Client: A tyrosine on a strand of my target, the Holliday junction resolvase RecU, lies against both a loop and a strand of my 93-residue minibinder.

Target: MLDYVGVYKGIPIAFDAKETSEDDRFSLKNIKPHQVDFMERWVNNGGQAFLLIHFKKLNRVYRLDWTTLSWYWKQYIENKGKRGFGSIPLNEFECNCKLIKSRDGIVLDYLEGLEECGGIKDACND

Starting binder: QSFFPSFKFYPGDSLGVNLGGEGYDVYLLLKMKENGELVIYLKIKKKGKEKSEEVERIPYDPENPKSSSEAHRIVMKLKEKYSSKNPEYQKIQ

The two are predicted to dock like this:
Amino acid sequence: MLDYVGVYKGIPIAFDAKETSEDDRFSLKNIKPHQVDFMERWVNNGGQAFLLIHFKKLNRVYRLDWTTLSWYWKQYIENKGKRGFGSIPLNEFECNCKLIKSRDGIVLDYLEGLEECGGIKDACND
Amino acid sequence: QSFFPSFKFYPGDSLGVNLGGEGYDVYLLLKMKENGELVIYLKIKKKGKEKSEEVERIPYDPENPKSSSEAHRIVMKLKEKYSSKNPEYQKIQ
């Protein structure tokens, strides 16, 4: 079970907050397998699931949505013990994850665009 | 520190978090009421039981650090009260 469960604009949401002191990747060993299982079931039942990843040295928070996480998690599990599959590189976050704005050390609206990006994708470019 | 990350709520939105505990789980539910007020509902659930009980409601203003500090103080006091390590635990059943 994830630490946070709620409803946002009528959509069930579930998420967890994670931190890392690494500045070039997020290690997948920091995610418990039962959390991934819960997220999969949550999304399969029509909810939205994500992780908030705080890169402490960069003072950046990214929203890692289920679709991206699930791809990397599948690679991680299918390539057990192999080098190069144990983490998500920072470049993935920079290119494909929502950067959550932070002001005065407080994480701001991390739900910004979650529902709207799903519905606004036809109108939004980058 | 806040139990809830800052975010923009709309009327009807809610966010729950399970803080766990000793003997009882302490659960917080932040809800934006239809009138625009944010309220934290404090709930407890004795481990091994199915139902939780609401024990307190706290008005919450995420833009006011004093509001966050007061909420934190109340929550920690409740966790201490409903802990199996509390000498008075048997009296609260």

Consultant: That is target Y4, which meets binder P5, L15 and V17. Beside it, binder S14 and G16 pair backbone to backbone with target V7 and V5. All structures and binding effects here are computed, and none has been checked by experiment.

Client: Binder L15 rests against target Y4 and F15. What does L15I do?

Consultant: Computed binding goes down, and the binder has no reliable placement. Branching nearer the backbone may fit poorly beside those rings.

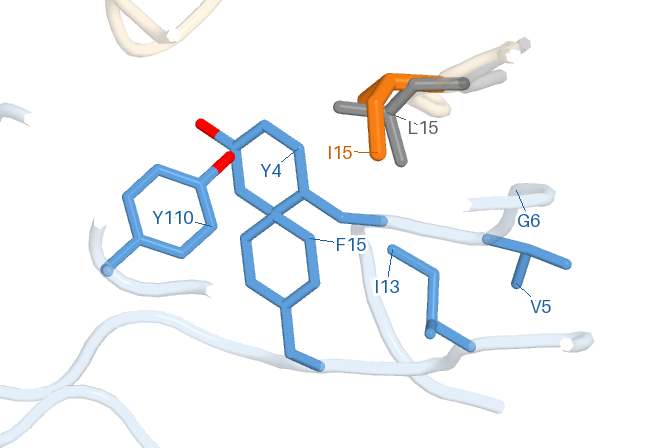
L15I is shown with the old side chain gray, the new one orange, and target residues, including Y4 and F15, blue. Only one of the repeated predictions is pictured each time, with dashes for its possible hydrogen bonds; the description keeps to bonds found in a majority of the models.

Client: What about F3Q, S14D and V17I together? Binder F3 grazes target Y4, V17 leans on it, and S14 pairs with target V7.

Consultant: That design is a poorer predicted binder. Its position is uncertain, and no single replacement can be blamed.

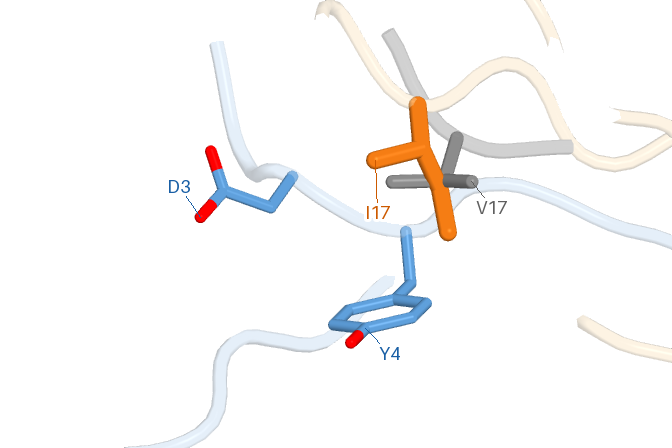
V17I is overlaid on the earlier pose beside target D3 and Y4.

Client: And F3I alone, at that light contact with target Y4?

Consultant: Predicted affinity decreases. No dependable pose emerges, and so faint an original contact does not explain the loss.

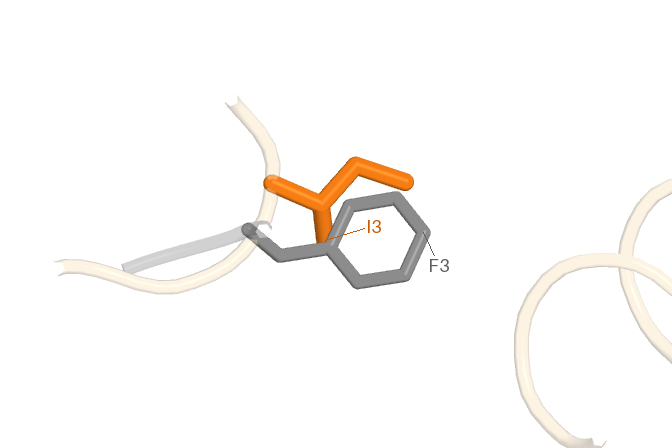
F3I is overlaid on the earlier pose, with no target residue close enough to draw.

Client: Suppose the leucine against target Y4 and F15 shrinks, with L15A?

Consultant: The modelled interaction gets weaker, with no clear docking. Alanine is probably too short to reach both rings.

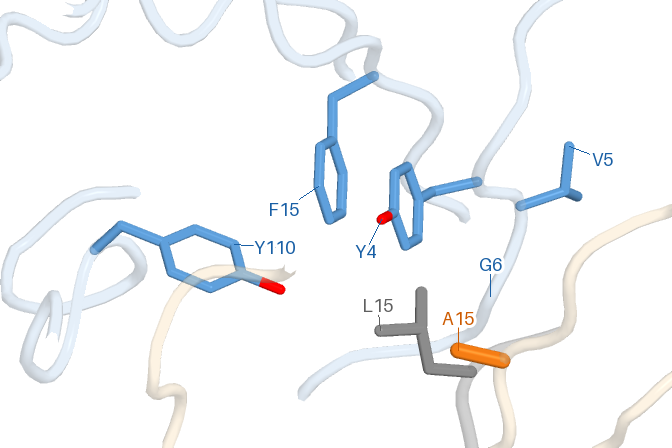
L15A is overlaid on the earlier pose near target Y4 and F15.

Client: How do F3H, D13E and V17T fare? Binder F3 and V17 adjoin target Y4, while D13 touches target Y8 and hydrogen-bonds to the K9 backbone.

Consultant: The design is less likely to bind, by the model, and its placement is unresolved. Glutamate's extra length might disturb that hydrogen bond, though its effect is not isolated.

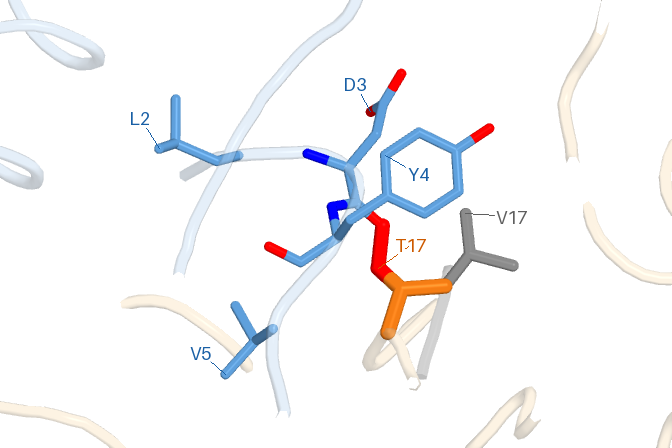
V17T appears beside target L2, D3, Y4 and V5.

Client: What if D13E comes with Y10M and S14T? Binder Y10 and D13 meet target Y8 and K9, and S14 pairs with target V7.

Consultant: Computed binding goes down. With no trustworthy pose, the contributions cannot be separated.

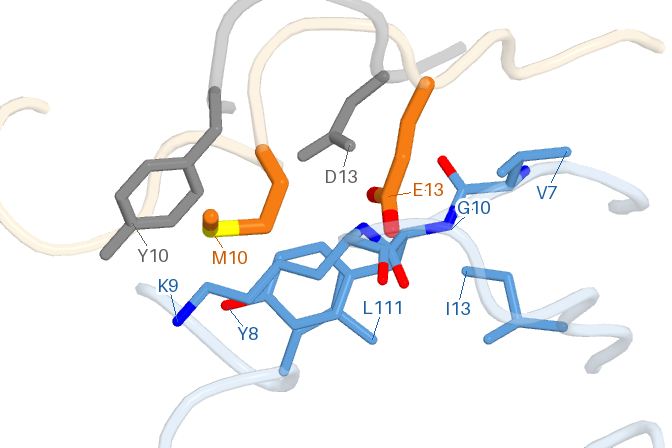
D13E and Y10M are overlaid on the earlier pose near target Y8 and K9.

Client: And F7V, D13E and V17L? Binder F7 lies against target Y110 and L111, with D13 at target Y8 and V17 at target Y4.

Consultant: This is a poorer predicted binder, so the start remains the working design. The pose is uncertain. Losing the large ring may cost hydrophobic contact, but the other replacements could matter too.

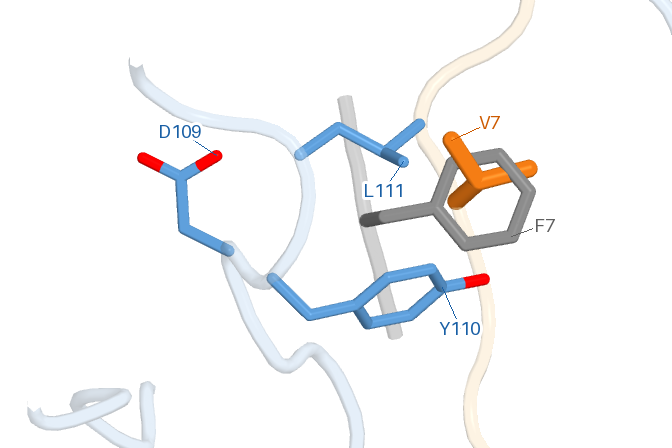
F7V appears beside target D109, Y110 and L111.

Client: Binder S14 has that backbone hydrogen bond to target V7. What happens with S14P?

Consultant: Predicted affinity increases, and this becomes the working design. Proline keeps the bond and adds nonpolar contact with V7. The binder also shifts: F3 reaches target A17 and H54, S6 bonds to the target L108 backbone, and L15 loosens from target Y4 and F15. Either the added packing or the shift could account for the gain.

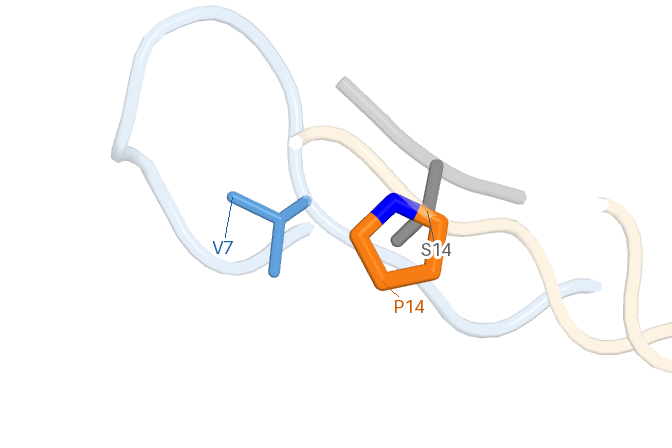
S14P appears beside target V7.

Client: Binder Y24 now touches target M1, D3 and V5 and hydrogen-bonds to the backbone from L2 through V5. What does Y24W do?

Consultant: The modelled interaction gets much weaker, leaving no reliable pose. Losing the tyrosine hydroxyl may remove some of those bonds.

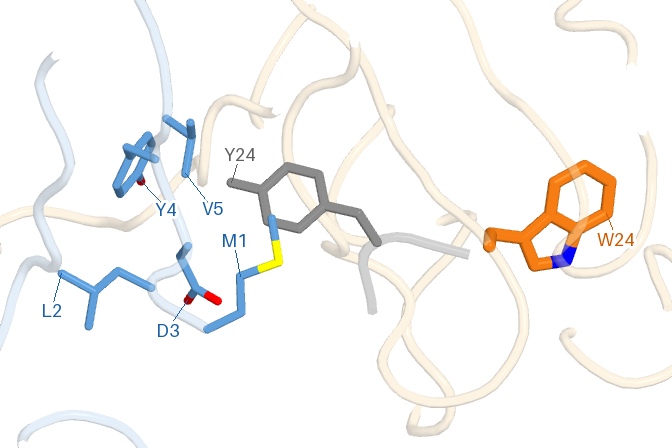
Y24W is overlaid on the earlier pose beside target M1 through V5.

Client: Consider G16V, V17I and N18P. Binder G16 and N18 pair with the backbones of target V5 and D3, and V17 touches target Y4.

Consultant: Computed binding goes down sharply, and the model cannot settle the binder's position. Proline lacks a backbone amide hydrogen and valine adds bulk, so disrupted strand pairing is plausible.

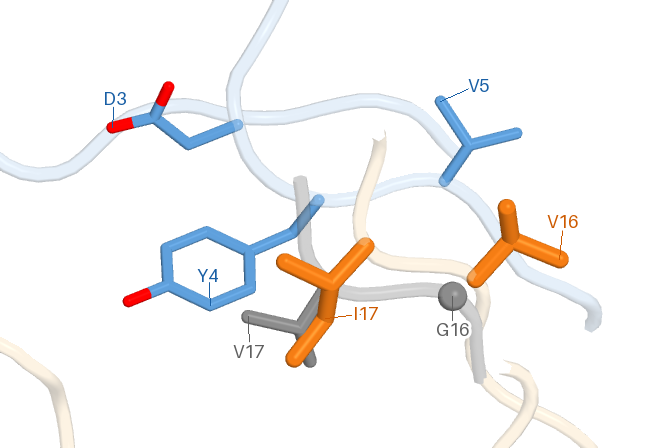
G16V and V17I appear beside target D3, Y4 and V5.

Client: What about D13Y? The aspartate touches target V7 and Y8 and bonds to the K9 backbone.

Consultant: It is a far poorer predicted binder, without a clear pose. A short hydrogen-bond acceptor probably suits this spot better than a bulky ring.

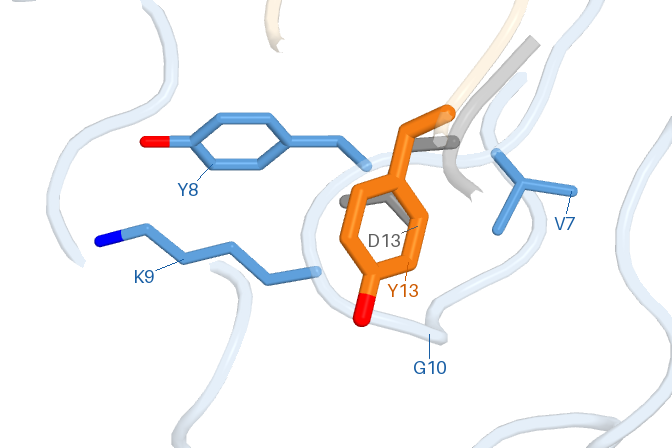
D13Y appears beside target V7, Y8 and K9.

Client: And G16A, G23D and Y24H? Binder G16 pairs with target V5, G23 brushes target M1, and Y24 lies along target M1 through V5.

Consultant: Predicted affinity decreases greatly, and placement is doubtful. Replacing glycines may crowd the interface or restrict the backbone, but the histidine could also be responsible.

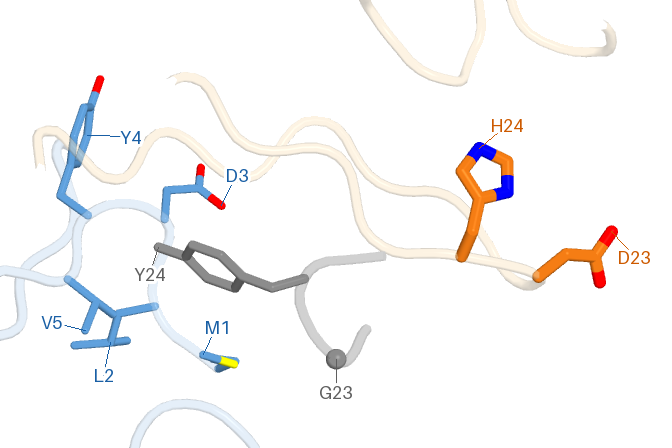
Y24H and G23D are overlaid on the earlier pose near target M1 through V5.

Client: Binder L15 now only skims target Y4, V5, G6 and F15. How does L15F fare?

Consultant: It is far less likely to bind, by the model, and has no dependable pose. Since isoleucine and alanine also lose ground, leucine's particular shape seems to matter.

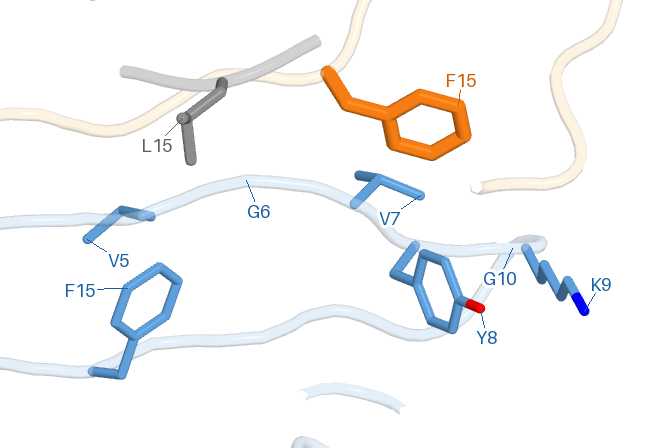
L15F appears with target residues including V5, G6 and F15.

Client: Binder S6 touches target V107 and hydrogen-bonds with L108 and Y110. What comes of S6N?

Consultant: Computed binding is about level, so the working design keeps serine. Asparagine rests against target I106 instead, perhaps an even trade.

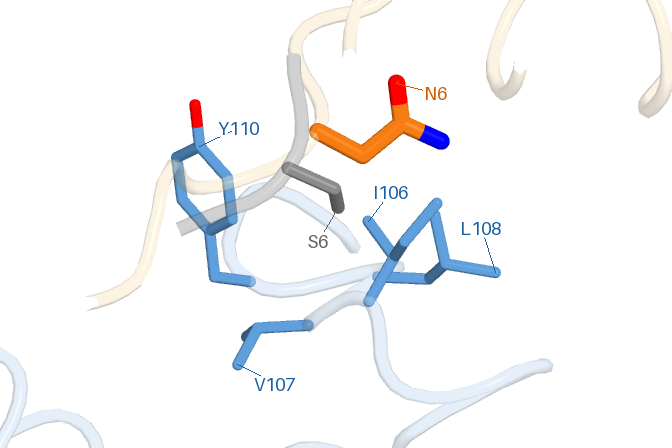
S6N appears beside target I106, V107, L108 and Y110.

Client: Binder P14 both pairs with and touches target V7. What about P14Y?

Consultant: The modelled interaction gets much stronger, and tyrosine enters the working design. It keeps both V7 contacts and also covers target G6, whose lack of a side chain probably leaves room for a flat ring. Binder Y10 and L15 regain packing with target Y8 and Y4 respectively, while hydrogen bonds from binder S6 to target L108 and binder K79 to target Y4 disappear.

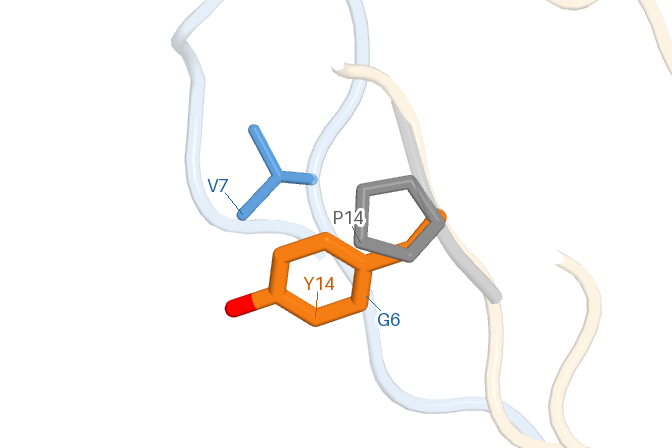
P14Y appears beside target G6 and V7.

Client: Binder P5 nestles among target Y4, F15, L52 and Y110. What does P5Y do?

Consultant: Predicted affinity is essentially unchanged, and proline stays. Tyrosine touches only target Y4 and Y110. Binder F4 leaves Y4 to pair with target V107, and binder S6 meets target L108, so gains may offset losses.

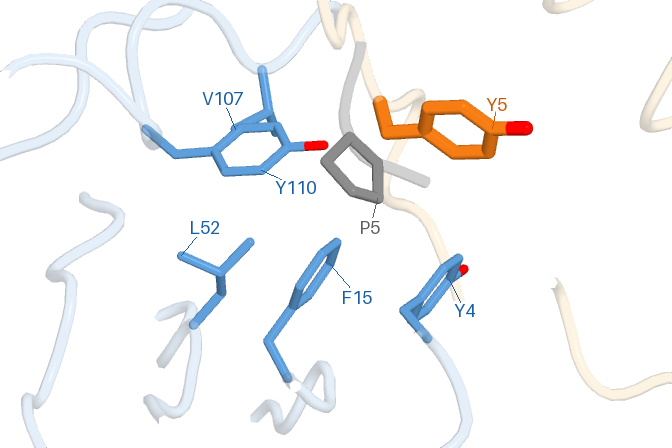
P5Y appears among target Y4, F15, L52, V107 and Y110.

Client: How about K8R, Y24W and S68N? Binder K8 grazes target Y8, Y24 touches target M1 and D3 and bonds to the D3 backbone, and S68, on the binder's helix, has no steady contact.

Consultant: This is a better predicted binder, and all three replacements carry forward. R8 touches target I106 and forms a salt bridge with D109. W24 spreads across target M1 through V5, bonding to the L2 backbone, and N68 meets target G105 and I106. None earns sole credit. Y24W alone sharply lowers computed binding in an earlier design, so its effect may depend on binder Y14, or its companions may compensate.

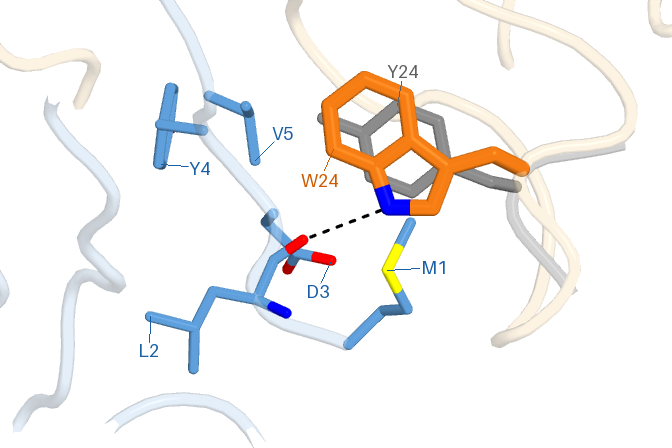
Y24W appears beside target M1 through V5.

Client: And F7K, D13Y and N68I? Binder F7 touches target Y8, Y110 and L111, D13 meets target Y8 and K9, and N68 meets target G105 and I106.

Consultant: Computed binding goes down steeply, with no credible pose. Lysine would put a charge in a hydrophobic patch, and D13Y is unfavorable alone in an earlier design, but their shares here are unknown.

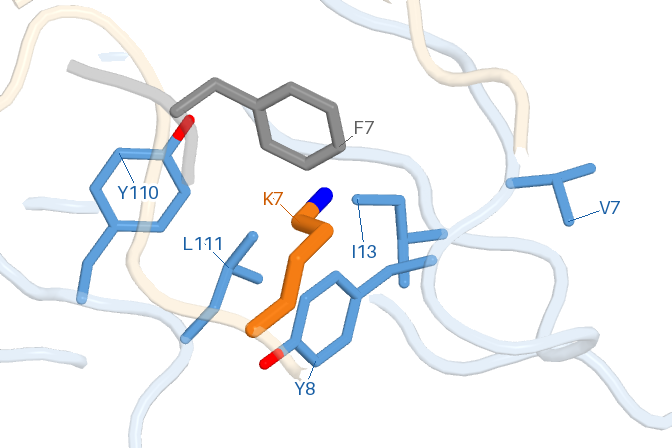
F7K is overlaid on the earlier pose near target Y8, Y110 and L111.

Client: Which design comes out best overall?

Consultant: The one carrying K8R, S14Y, Y24W and S68N. It is a far better predicted binder than the start, with a confidently modelled interface.

Final binder: QSFFPSFRFYPGDYLGVNLGGEGWDVYLLLKMKENGELVIYLKIKKKGKEKSEEVERIPYDPENPKSNSEAHRIVMKLKEKYSSKNPEYQKIQ

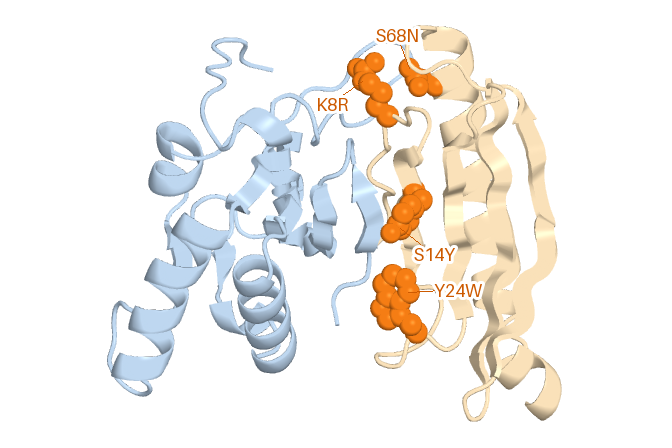
The final complex shows the target pale blue, the binder pale orange, and side chains differing from the start as orange spheres.

Client: So what does this target want from a binder?

Consultant: The predictions favor a strand pairing with target V7, V5 and D3 through binder positions 14, 16 and 18. The clearest gain is tyrosine at 14, over target G6 and V7. They also favor leucine at 15 against target Y4 and F15, and a short aspartate at 13 for the target K9 backbone.

In the binder's opening loop, the favored design has hydrophobic rings: F3 by target A17 and H54, P5 by target Y4 and F15, and F7 by target Y110 and L111. Positions 5 and 6 tolerate some change. Arginine at 8, tryptophan at 24 and asparagine at 68 are supported only as a set.

The predictions argue against reshaping binder L15, or placing isoleucine at 3 or tyrosine at 13. Less directly, the combined replacements suggest avoiding a small or charged residue at 7, glutamate at 13, bulk at 16 and proline at 18.